# Mutations in a minibinder against dTDP-4-dehydrorhamnose reductase

The target is dTDP-4-dehydrorhamnose reductase from the Parcubacteria group.

Target sequence: MKILITGGSGMLGYEFDSNRFDHEFIKPSHREMDVTNISQIESILKKYQPDAVINAAAIINIDKCEEEKGFCFGVNRDGVKNILEAIKSTGLKNVKFIQVSSSEVFGRLKEGEYEIEGYSEEDEPRPVTNYQKSKYDAEKILEKFAENNPSLIGGSYIARAGWLYGKGRRSFVDFMYEDLQREEEVIIASDQWRSPTSAEFFASSVISLLDDSRENGIYHIVDEVKSGEATPKDVVEEIQRFLNESAKAKIKEVYRKDIFKTPRAPSNVLKNTKLQSQYWRESLRQYLNSIKI

Starting binder: MKLEDMPLEEQLEVLIRRIRSITSKKGRLAEFMVEILKSGDHSQGEDLNFAHGVYEIYSKELPRVIEQAIRVWDELAY

All structures and binding effects described here are computed rather than measured, so however plausible, they remain predictions.

## 1. G45->L and D47->H

Combining G45->L and D47->H in the binder's second helix gives a large predicted loss. Originally, G45 grazes target I60 and N61, while D47 rests against target S171. The candidate cannot be placed reliably on the target. Leucine may need room that glycine does not, although either mutation could be responsible.

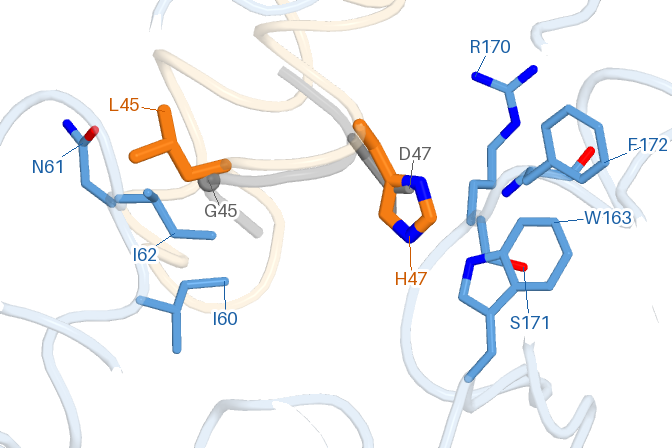
G45->L and D47->H near target I60, N61 and S171, with old side chains gray, new ones orange and target residues blue. Only one of the repeated predictions is pictured each time, with dashes for its possible hydrogen bonds; the text counts only contacts that most of the models share.

## 2. H42->P and Y58->R

With H42->P in the binder's loop and Y58->R in its second helix, the candidate comes out behind in the prediction. In the current lead, H42 touches target I59, and Y58 lies against target I187 while hydrogen-bonding to E185. No dependable complex emerges, but proline may restrict the loop, and arginine may replace the aromatic ring poorly.

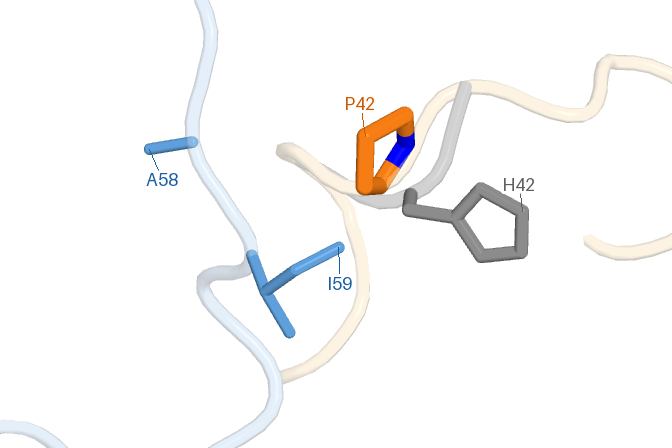
H42->P beside target A58 and I59.

## 3. F50->I and V54->F

The second-helix mutations F50->I and V54->F are predicted to impair binding. F50 occupies a hydrophobic patch formed by target F172, M176, I259 and F260, and V54 meets target I187 and I259. The new contacts are uncertain. Both replacements are nonpolar, which suggests that shape matters here as well as hydrophobicity.

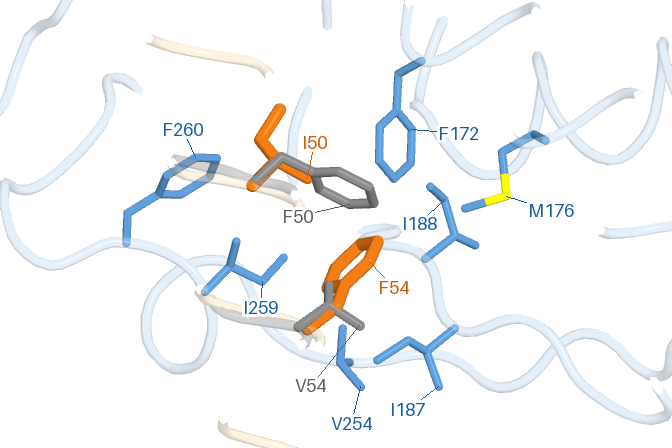
F50->I and V54->F among target F172, M176, I187, I259 and F260.

## 4. R28->K and E46->R

For R28->K with E46->R, the predicted effect is strongly negative. R28, in the binder's first helix, forms salt bridges with target E178, D179 and E183. E46, in the second, touches target I62 and pairs with R264. Without a credible placement, the cause can only be inferred: lysine may span the acidic cluster less well, and arginine at 46 may repel target R264.

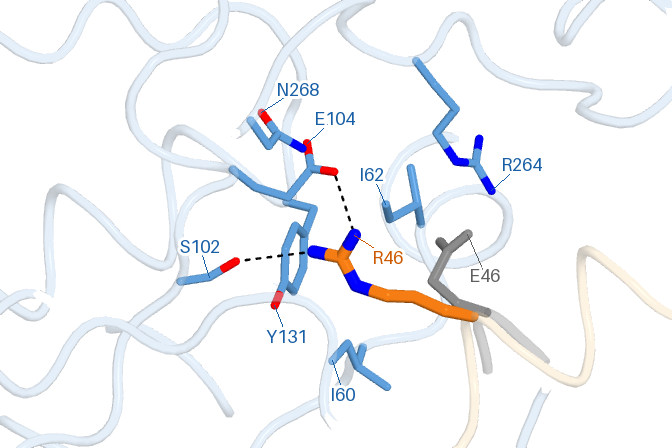
E46->R near target I60, I62 and R264.

## 5. K25->G and F32->M

Together, the first-helix mutations K25->G and F32->M leave predicted binding about the same. K25 lies against target E183 and E185, whereas glycine only brushes E183. Methionine keeps the contact of F32 with target F175 but gives up R170 and S171.

Elsewhere, binder R17 gains a salt bridge with target E184, while binder R28 loses its bridge with target E183. Such shifts may offset one another. Neither mutation is kept.

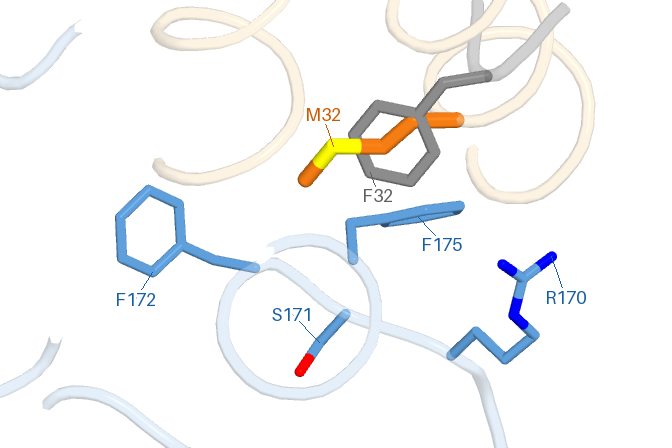
F32->M beside target R170, S171, F172 and F175.

## 6. L29->K and I57->K

The candidate carrying L29->K and I57->K, one in each helix, comes out far behind in the prediction. L29 originally rests on target F175, and I57 skims target I187, V254, D258 and I259. The new binding arrangement is unresolved, but placing charges against these mostly nonpolar surfaces is plausibly costly.

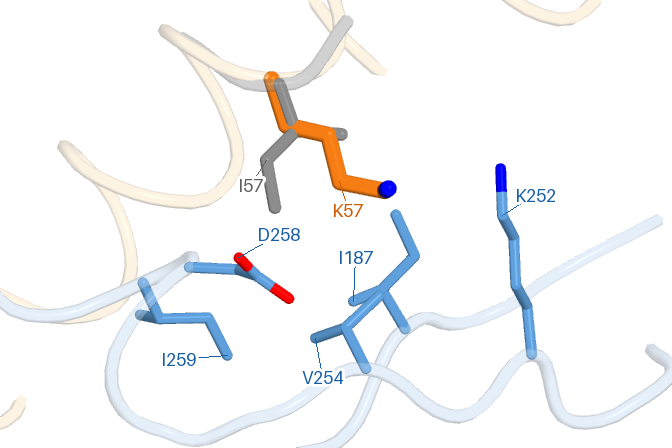
I57->K, overlaid on the earlier design's pose, near target I187, V254, D258 and I259.

## 7. E46->R and N49->M

A predicted loss follows from E46->R with N49->M in the second helix. In the current lead, E46 pairs with target R264, and N49 hydrogen-bonds to target N61 while touching D63 and F260. The candidate has no trustworthy placement. Both candidates containing R46 fall behind, consistent with charge repulsion, but neither isolates it, and methionine also lacks asparagine's hydrogen-bonding amide.

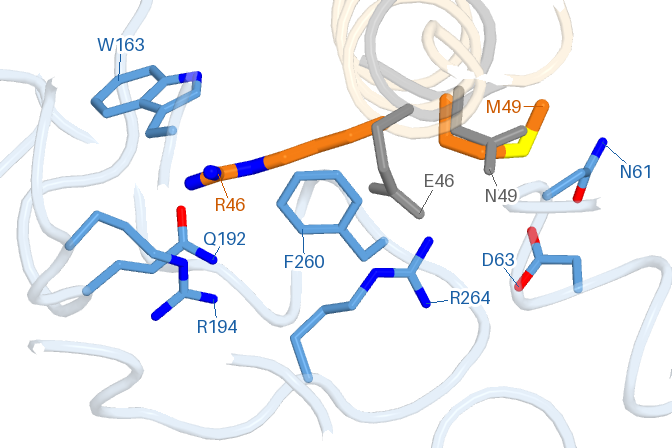
E46->R and N49->M near target N61, D63, F260 and R264.

## 8. K25->R and V54->L

The predicted effect of K25->R with V54->L is roughly neutral. Arginine retains the contacts with target E183 and E185 and adds a salt bridge to E185. Leucine, like valine, meets target I187 and I259. Other contacts shift both ways: binder F32 reaches target F172, for example, while binder F50 loses target M176. These conservative mutations appear tolerated but are not carried forward.

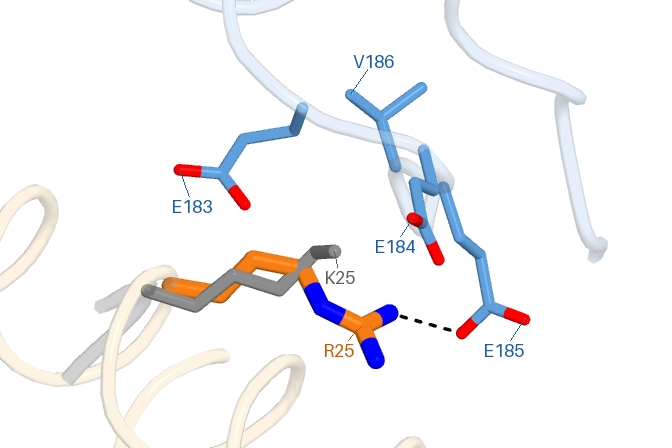
K25->R beside target E183, E184 and E185.

## 9. F50->H

On its own, F50->H is predicted to impair binding. Histidine still meets target F172, I259 and F260 but no longer reaches M176. A smaller, more polar ring probably suits this hydrophobic patch less well. The starting design remains the current lead.

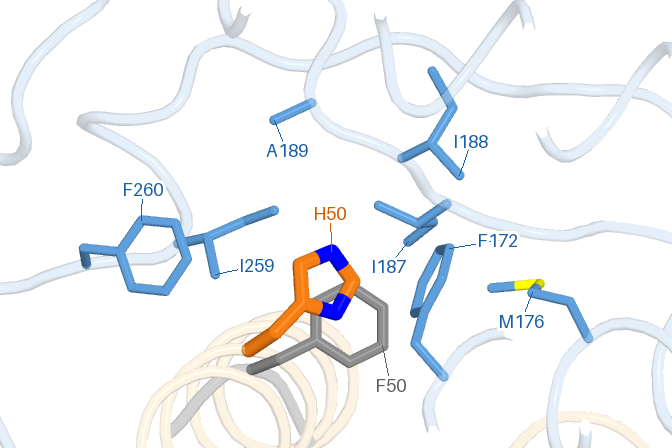
F50->H among target F172, M176, I259 and F260.

## 10. Q44->L

The loop mutation Q44->L yields a predicted gain. Leucine stays against target R169 but gives up glutamine's hydrogen bond to the backbone of target R170. Meanwhile, binder H42 and E46 gain backbone-to-backbone hydrogen bonds with target I60. The benefit may therefore come from better seating of the loop and the adjoining helix. This candidate becomes the current lead.

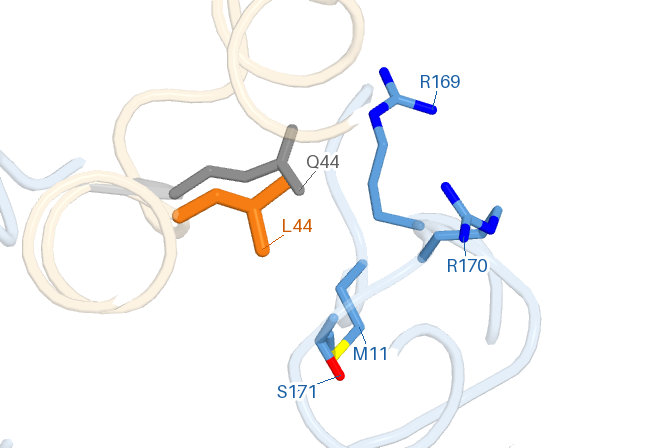
Q44->L near target M11, R169, R170 and S171.

## 11. K25->V and F32->W

Adding K25->V and F32->W puts the candidate ahead in the prediction. Valine still touches target E183 but loses the salt bridge that K25 makes with target E185 in the current lead. Tryptophan keeps target R170, S171 and F175, adds F172, and hydrogen-bonds to the R170 backbone. Its larger ring and NH donor offer a likely explanation, although the mutations are not tested separately. Both are carried forward.

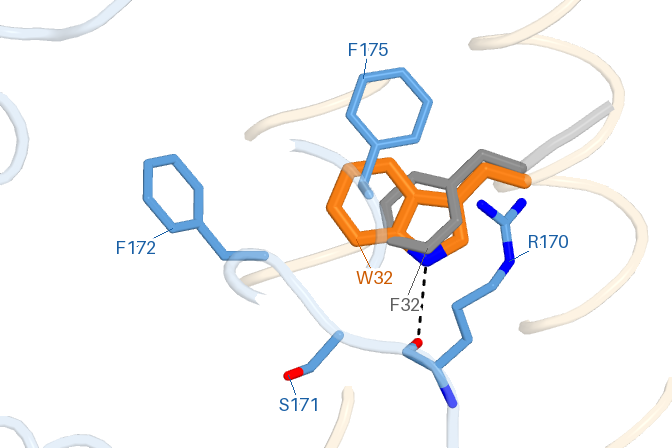
F32->W beside target R170, S171, F172 and F175.

## 12. R17->S and N49->H

Pairing R17->S in the first helix with N49->H in the second has a negative predicted effect. Serine loses the salt bridge that R17 now makes with target E184. Histidine keeps the contacts with target N61 and F260 and adds a hydrogen bond to D63. However, binder H42, G45 and E46 lose their backbone hydrogen bonds with target I60. The lost pairings may outweigh the new bond, and the current lead stands.

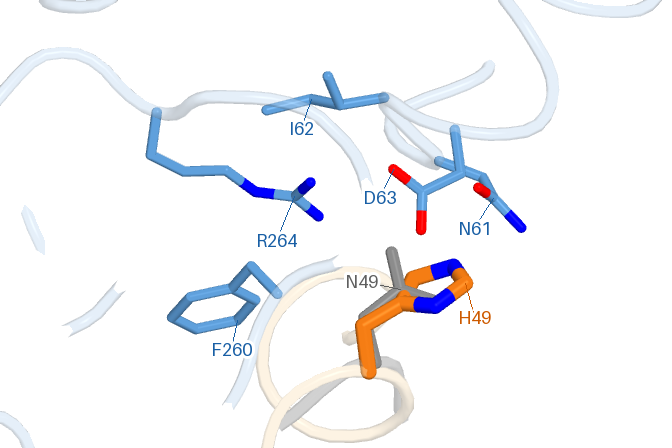
N49->H near target N61, D63 and F260.

## 13. K38->E and D74->A

K38->E in the first helix and D74->A in the second are together predicted to improve binding. Neither position touches the target consistently before or after, so contacts do not explain the result. Alanine generally favors helices more than aspartate does, making an indirect effect possible. Both mutations join the current lead.

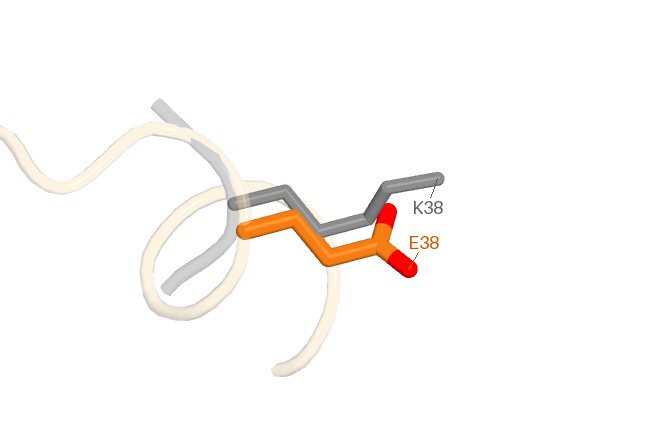
K38->E, with no target residue close enough to be drawn.

## 14. V25->E and R64->E

With V25->E and R64->E, the candidate comes out about level in the prediction. Glutamate at 25 exchanges valine's contact with target E183 for a position near the like charges of D179 and E183. Binder position 64, in the second helix, has no lasting contact either way. The absence of a clear penalty suggests that position 25 is permissive. Neither mutation is kept.

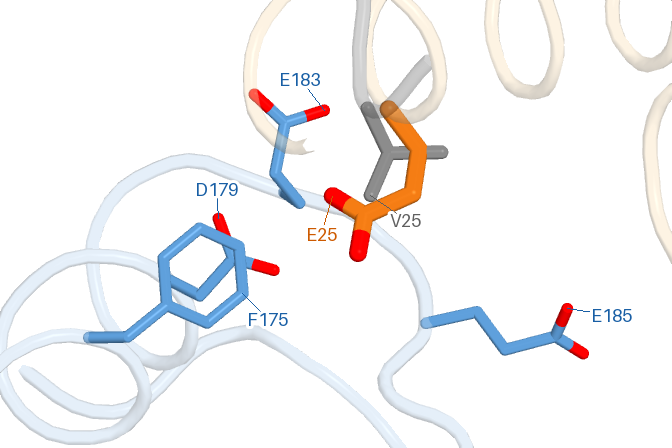
V25->E near target D179, E183 and E185.

## 15. R18->F and L29->F

The first-helix mutations R18->F and L29->F produce a large predicted loss. F18 gives up arginine's salt bridge with target E185 and finds no stable partner. F29 loses leucine's contact with target F175 and only skims D179. Binder V54 also parts from target I259. The rings apparently fit poorly, though their separate contributions are unknown, and both are discarded.

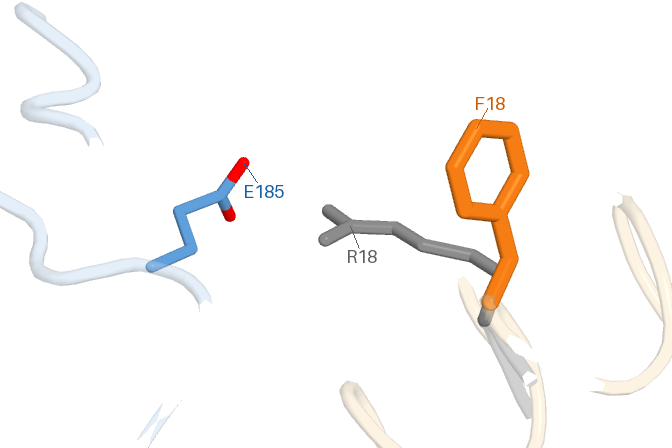
R18->F near target E185.

## The final design and what the target favors

The best design is candidate 13, which carries K25->V, F32->W, K38->E, Q44->L and D74->A. It shows a large predicted gain over the start, and its interface is modelled with confidence.

Final binder: MKLEDMPLEEQLEVLIRRIRSITSVKGRLAEWMVEILESGDHSLGEDLNFAHGVYEIYSKELPRVIEQAIRVWAELAY

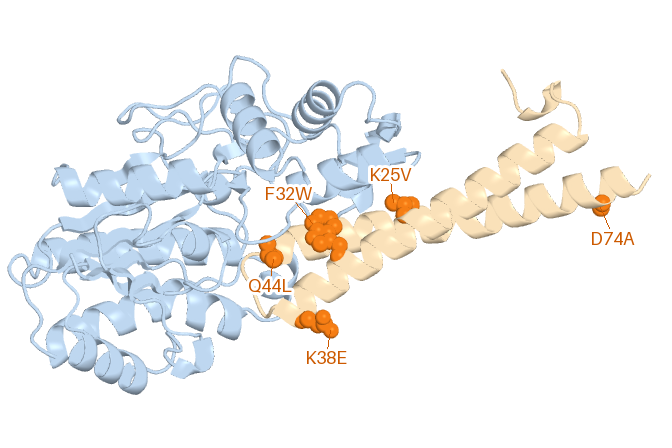
The final complex, with the target pale blue, the binder pale orange and side chains that differ from the start as orange spheres.

The predictions favor a hydrophobic center, with phenylalanine at binder position 50 against target F172, M176, I259 and F260. Aliphatic side chains at binder positions 29, 54 and 57 flank it. A large aromatic at 32 covers target S171, F172 and F175, although the hydrogen bond from W32 does not persist in the final model. In and beside the binder's loop, the favored arrangement has leucine at 44, glycine at 45 and backbone hydrogen bonds to target I60.

Around this center, the predictions favor complementary polar groups. Binder R18 pairs with target E185, and binder R28 with target E178, D179 and E183. Binder E35, D41, E46 and E61 meet target R170, R169, R264 and K252, respectively. Binder N49 and Y58 hydrogen-bond to target N61 and E185, while binder position 25 accepts varied side chains.

The clearest change to avoid is histidine at binder position 50. On the less direct evidence of paired mutations, the predictions also disfavor positive charge at 29, 46 or 57, extra bulk at 29 or 45, and removal of the binder arginines that face the target's acidic residues.